The target is an ester cyclase from Actinomycetes.

Target sequence: MTPSEVHARLVELWIAGRFEEGLRYIDPEVVDHRGGTSGDHHGIDAWRAKWDQKADVAVKIEQNVSEGEFSVNRYTSSGRGYAVTSMDMIRVRDGRVVEHWALMDVTARAAQLSPETAGTSS

Starting antibody Fv, numbered sequentially along each chain: VH: QVQLVQSGAEVKKPGASVKVSCKGSGYNFRYYPMHWVRQAPGQRLEWIGEIMPLFGETKYNQKFKGRVTLTVDISASTAYMELSSLRSEDTAVYYCARKLSARRGSDEYIWGQGTLVTVSS VL: DVVMTQSPLSLPVTPGEPASISCRSSQSVLNSYGRTYLNWYLQKPGQSPQLLIYGVSNRASGVPDRFSGSGSGTDFTLKISRVEAEDVGVYYCMQRLQYPLTFGQGTKVEIK

The two are predicted to dock like this:
Amino acid sequence: MTPSEVHARLVELWIAGRFEEGLRYIDPEVVDHRGGTSGDHHGIDAWRAKWDQKADVAVKIEQNVSEGEFSVNRYTSSGRGYAVTSMDMIRVRDGRVVEHWALMDVTARAAQLSPETAGTSS
Amino acid sequence: QVQLVQSGAEVKKPGASVKVSCKGSGYNFRYYPMHWVRQAPGQRLEWIGEIMPLFGETKYNQKFKGRVTLTVDISASTAYMELSSLRSEDTAVYYCARKLSARRGSDEYIWGQGTLVTVSS
Amino acid sequence: DVVMTQSPLSLPVTPGEPASISCRSSQSVLNSYGRTYLNWYLQKPGQSPQLLIYGVSNRASGVPDRFSGSGSGTDFTLKISRVEAEDVGVYYCMQRLQYPLTFGQGTKVEIK
Repeated sequence: MTPSEVHARLVELWIAGRFEEGLRYIDPEVVDHRGGTSGDHHGIDAWRAKWDQKADVAVKIEQNVSEGEFSVNRYTSSGRGYAVTSMDMIRVRDGRVVEHWALMDVTARAAQLSPETAGTSS
Repeated sequence: QVQLVQSGAEVKKPGASVKVSCKGSGYNFRYYPMHWVRQAPGQRLEWIGEIMPLFGETKYNQKFKGRVTLTVDISASTAYMELSSLRSEDTAVYYCARKLSARRGSDEYIWGQGTLVTVSS
Repeated sequence: DVVMTQSPLSLPVTPGEPASISCRSSQSVLNSYGRTYLNWYLQKPGQSPQLLIYGVSNRASGVPDRFSGSGSGTDFTLKISRVEAEDVGVYYCMQRLQYPLTFGQGTKVEIK
């Protein structure tokens, strides 16, 4: 599978809550760059724990770009009262994610969830 | 430290079956594929197949499909290779091997010590 | 299946001299995003195979710099710049792009 195909399959399984199946695409020693105060997380068990704590968030893939071992998705991520841009990047080796980066537009989300703007988001 | 320890040598008659075990230690057994490879005397290495312990998912060399079964016992951290309908040309040293994580970029394997299976009438 | 063809199959060498082993694949072992799945192994007498070179040209950990790999497409070469006595054994190329994983016939390197 190409990096883009792995990426699309992972998103599909994550949306469906089929987390055990998703682990076949995760390297046992994966590094997950979660950013902020959370920092880096190591290993497939930490990945599974992240997925087990999945919030009630919908994602739609808007675009995919890939080069070499890398795939990047741009999403619309939506929850109750907000819809914002998010992105993630994976590095794939041997059909499994060995490294992952994620970002979300938390400033836009916070603005959409404020009382002054409540109800303007889909 | 990571180790793979295989079961001892076997002598079998044609038509019999053999089951070779491979016990992994020093790592989380269920997350790493286990490969099986054999080498007949004076012959090239042949890949038999692999099993992903977490799912029990197998891939077989078509040369052996129908005669080989790969299984695991996760609680015992042990992989098994069973070969049925043995022939004299199945006489070989059988190896298990575990690939190191692809995250490091290297294609290294940890190998078991090998198991000699002799098929003679 | 991807057929791996080595030459020579027997290579007697004098210590201190260079050695060169060819490997040809029946089809490309380059994946869709630029990685070539071609490895070289040494099997010393009585031992399991040990990795020398991965991805055509990358030395495995602990492998001396007298070993080098090169090639592209379907044609690959392992070179030993100065053979030492401990280098005797059977050398295999292997591809792992496609299942089944396949090895060359082997090249037996021995001191003459």

All structures and effects on binding described here are computed predictions, not laboratory measurements.

## Heavy G105H

Heavy G105, in CDR-H3, only grazes target R93. With histidine there, predicted affinity is sharply reduced, and the starting design remains the template. The mutant has no reliable pose; perhaps the loop needs glycine's flexibility or lacks room for a ring.

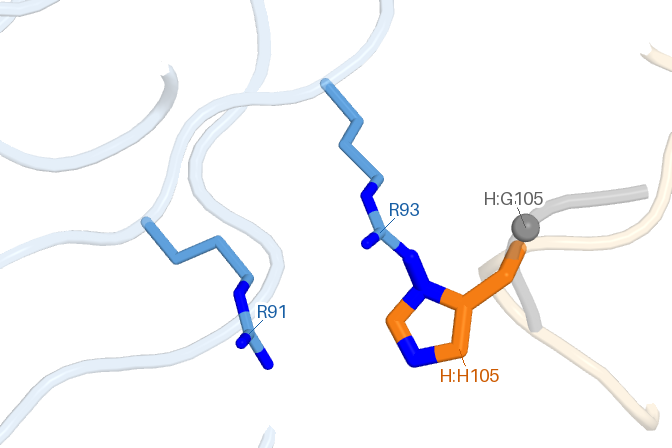
Heavy G105H beside target R91 and R93, with the old side chain gray, the new one orange and target residues blue. Here and below, any dashes link polar atoms that lie close in one sampled model; the text follows the consensus of the predictions, so the two can differ.

## Heavy M52Y

Heavy M52, in CDR-H2, brushes target R96. Versus the template, the tyrosine mutant is predicted to bind better, and it becomes the new template. The ring only skims target L23 and R96, while heavy A102 gains a backbone hydrogen bond to target R93. The benefit may be indirect, since the tyrosine's own contacts hardly explain it.

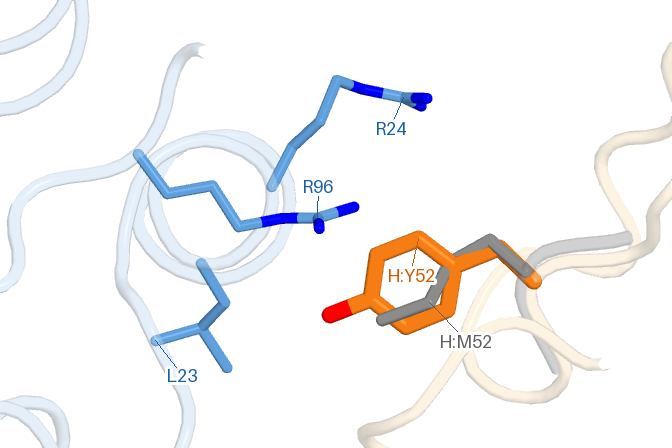
Heavy M52Y with target L23, R24 and R96.

## Heavy Y32M/S101L

Heavy Y32, in CDR-H1, rests on target P28 and hydrogen-bonds to E29; heavy S101, in CDR-H3, hydrogen-bonds to target D27 and lies against E29. This mutant's modelled affinity is far lower than the template's, and no dependable pose emerges. Losing polar partners for these carboxylates is a plausible cause, though the replacements cannot be judged separately.

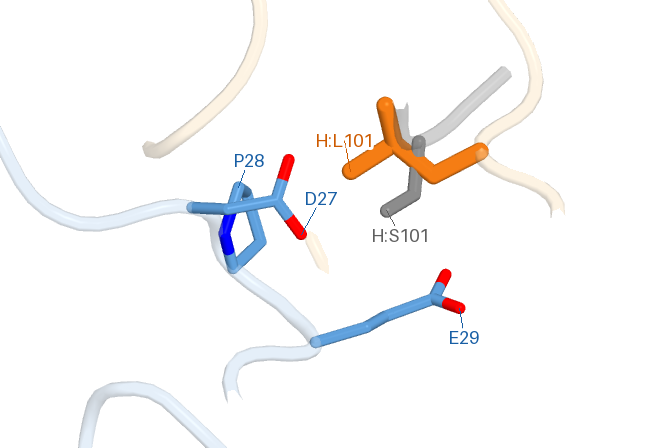
Heavy S101L laid onto the template's pose, with target D27, P28 and E29.

## Heavy F55L/Y109F

Heavy F55, in CDR-H2, lies against the target's helical E20, L23 and R24, while heavy Y109, in CDR-H3, has no lasting target contact. With both replacements, binding is expected to be better, and the pair is carried forward.

Heavy L55 sits on target E20, E21 and R24, and heavy F109 stays out of steady contact. Heavy Y52 now leans on target R24 and hydrogen-bonds to target R96. Heavy Y31 gains a backbone hydrogen bond to that same R96 but loses its packing against target D45. The smaller leucine may let its neighbours settle closer, but neither replacement is tested alone.

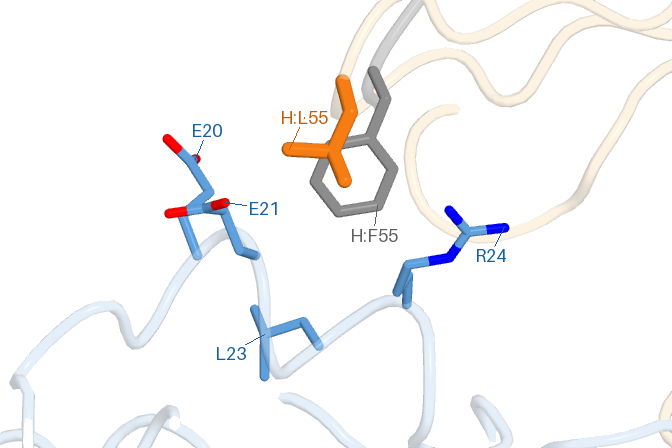
Heavy F55L with target E20, E21, L23 and R24.

## Heavy Y32K/G105L

In the template, heavy Y32 rests on target P28, and heavy G105 just reaches target R93. The predicted consequence of replacing both is greatly weakened binding, with no trustworthy pose. Either could be responsible, although the earlier histidine mutant also suggests that heavy position 105 tolerates bulk poorly.

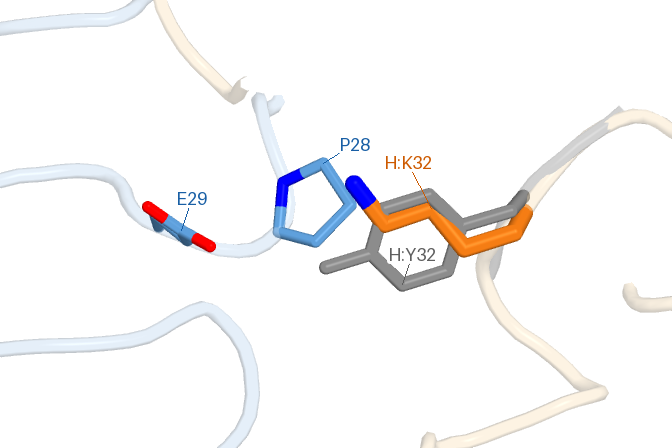
Heavy Y32K laid onto the template's pose, with target P28 and E29.

## Heavy Y52L

Heavy Y52 lies against target R24 and hydrogen-bonds to target R96. Computed affinity after the change to leucine is much reduced, and the antibody cannot be placed with confidence. Leucine lacks the ring and hydroxyl that serve these arginines. Methionine supported a pose in an earlier template, so leucine's shorter, branched shape may also matter.

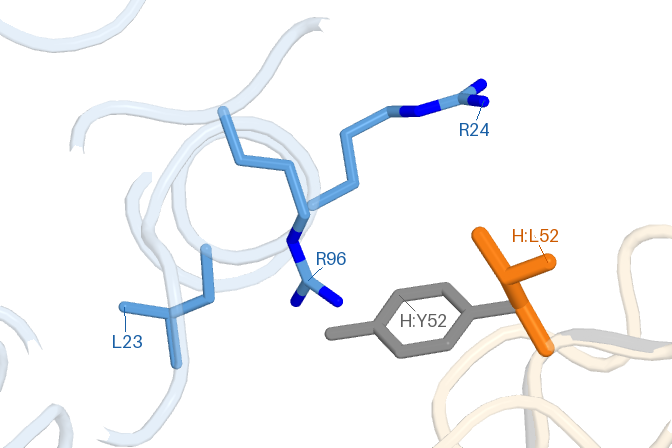
Heavy Y52L laid onto the template's pose, with target L23, R24 and R96.

## Heavy Y52R/L55I

Heavy Y52 spans target R24 and R96, and heavy L55 covers target E20, E21 and R24. Versus the template, this mutant is predicted to bind far worse, and its pose is uncertain. An arginine facing the target's arginines would probably be repelled, but isoleucine's branching near the backbone could contribute too.

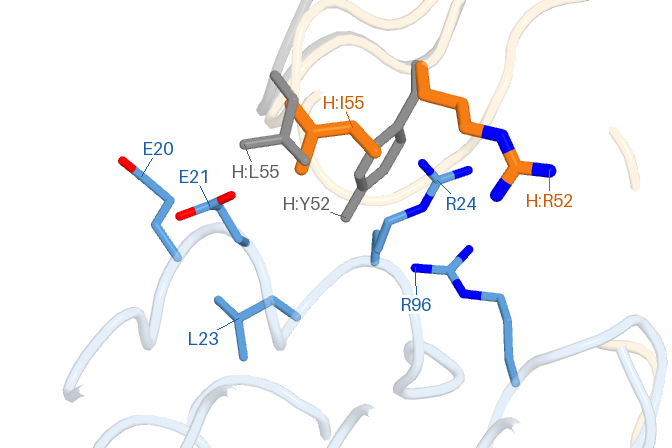
Heavy Y52R/L55I laid onto the template's pose, with target E20, E21, L23, R24 and R96.

## Light S32T

Light S32, in CDR-L1, makes glancing contact with target T2. The mutant's predicted affinity is similar to the template's, so serine stays. Threonine touches target T2 just as lightly, suggesting that an extra methyl group matters little here.

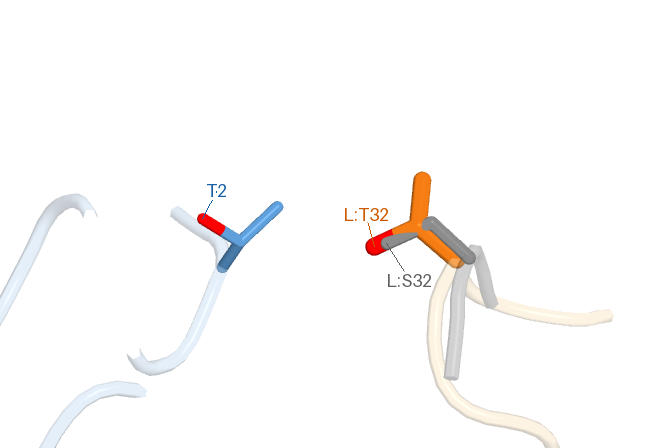
Light S32T with target T2.

## Light R96P

Light R96, in CDR-L3, forms a salt bridge with target D94. If it becomes proline, binding is expected to be poorer, so arginine is kept. Proline makes no steady target contact, and heavy A102 loses its packing against target D94.

Light S32 now settles against target T2, and the like-charge pairings of heavy D107 with target D94 and light R35 with target R93 disappear. Apparently these changes do not make up for the lost salt bridge.

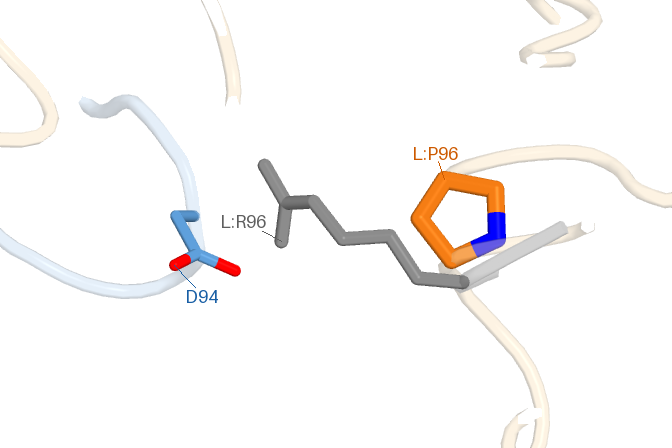
Light R96P with target D94.

## Light Y33R

Light Y33, in CDR-L1, nestles against target T2, P3, G68 and E69. The modelled consequence of arginine here is severely weakened binding, without a credible pose. This patch probably wants a broad aromatic face more than a countercharge for target E69.

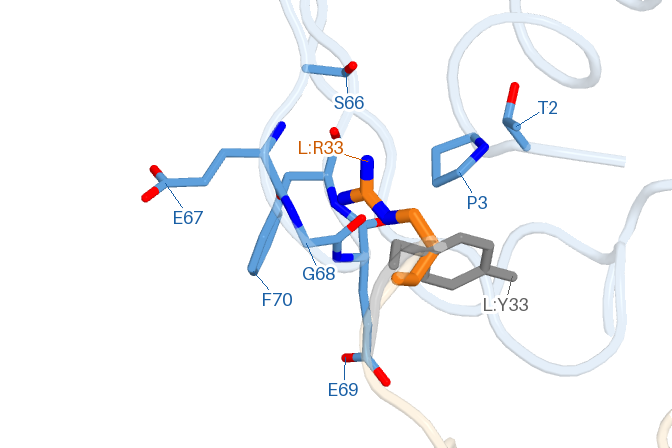
Light Y33R laid onto the template's pose, with target T2, P3 and S66 through F70.

## Heavy R104Y

Heavy R104, in CDR-H3, forms a salt bridge with target E29 in the starting design, but in the template only brushes target E29 and R93. Predicted affinity with tyrosine is reduced, and the replacement is dropped. Yet the tyrosine both lies against target E29 and hydrogen-bonds to it, so the contacts do not explain the loss. A positive charge near this acidic loop may help even without a close pairing.

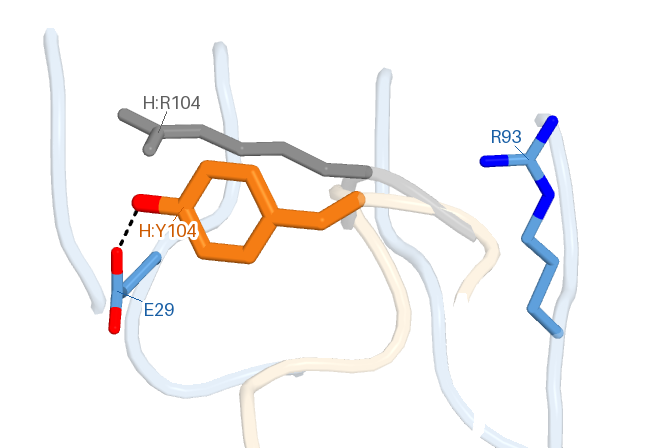
Heavy R104Y with target E29 and R93.

## Heavy P33W

Heavy P33, in CDR-H1, scarcely reaches target R96. Versus the template, the tryptophan mutant is predicted to bind better, and it takes over as template. The indole lies against target R24, while heavy A102 loses its packing on target D94. Aromatic rings pair well with arginine, which probably accounts for the gain.

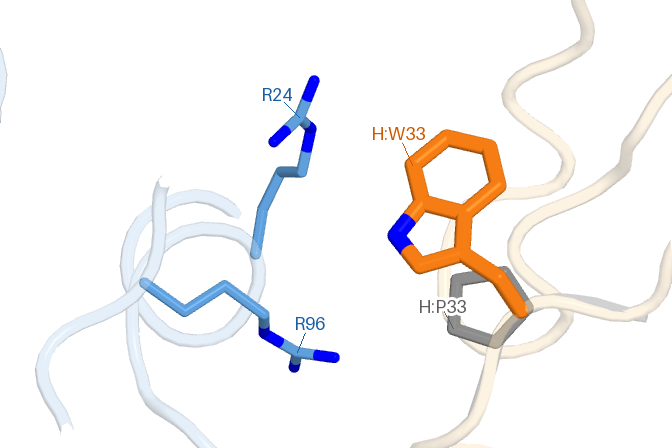
Heavy P33W with target R24 and R96.

## Heavy L55H

Heavy L55 still sits on target E20, E21 and R24. The histidine mutant's computed affinity is far lower than the template's. The antibody adopts a different pose, with heavy H55 against target S38. Since phenylalanine and leucine both support the original pose, polarity seems a likelier problem than the ring.

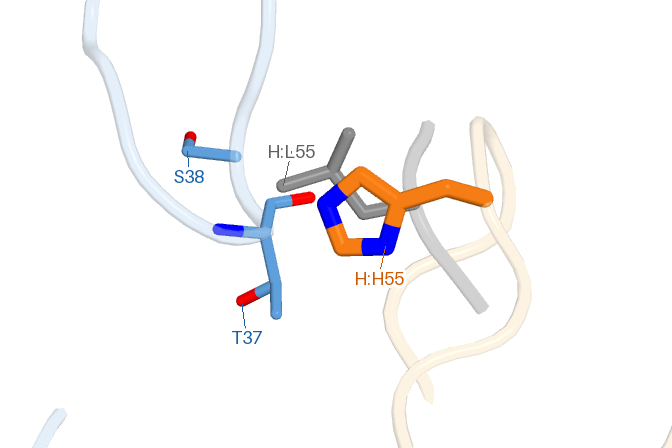
Heavy L55H with target T37 and S38, the template laid onto the new pose.

## Heavy L55R

The same leucine, against target E20, E21 and R24, now becomes arginine. Binding is expected to be much poorer, and the template stands. The pose again differs, with heavy R55 hydrogen-bonding to the backbone of target S38 and D40. Despite its glutamates, the original patch seems to prefer a nonpolar partner, perhaps against the aliphatic stems of its side chains.

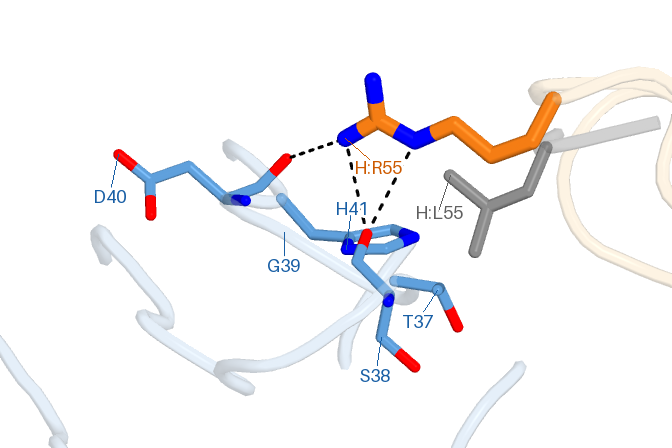
Heavy L55R with target T37 through H41, the template laid onto the new pose.

## The final design and what the target wants

The best design carries heavy P33W/M52Y/F55L/Y109F. It is predicted to bind far better than the start, with a confidently modelled interface.

Final sequence: VH: QVQLVQSGAEVKKPGASVKVSCKGSGYNFRYYWMHWVRQAPGQRLEWIGEIYPLLGETKYNQKFKGRVTLTVDISASTAYMELSSLRSEDTAVYYCARKLSARRGSDEFIWGQGTLVTVSS VL: DVVMTQSPLSLPVTPGEPASISCRSSQSVLNSYGRTYLNWYLQKPGQSPQLLIYGVSNRASGVPDRFSGSGSGTDFTLKISRVEAEDVGVYYCMQRLQYPLTFGQGTKVEIK

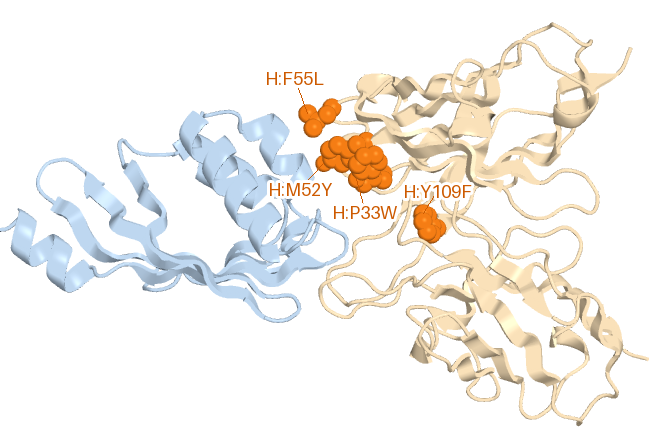
The final complex, with the target pale blue, the antibody pale orange and side chains that differ from the start as orange spheres.

The predictions favor aromatic side chains against the target's arginines: heavy W33 on target R24, and heavy Y52 on target R24 and R96. Along the helix from target E20 to R24, they favor nonpolar residues, heavy L54 and L55, with heavy E57 supplying a salt bridge to target R24.

Around the target's D27 to E29 loop, the modelled interface uses rings and hydroxyls. Heavy Y31 and Y32 cover target P28, heavy Y31 hydrogen-bonds to target D45, and heavy S101 to target D27. Heavy A102 and R103 engage target R93, and arginine is preferred to tyrosine at heavy 104. Target D94 takes positive partners, heavy K99 and light R96, while the patch around target P3 and G68 takes the ring of light Y33.

The predictions disfavor histidine or arginine at heavy 55, leucine at heavy 52, arginine at light 33, proline at light 96 and bulk in place of heavy G105. Heavy Y32 and S101 also look best left alone, though that evidence comes only from double mutants.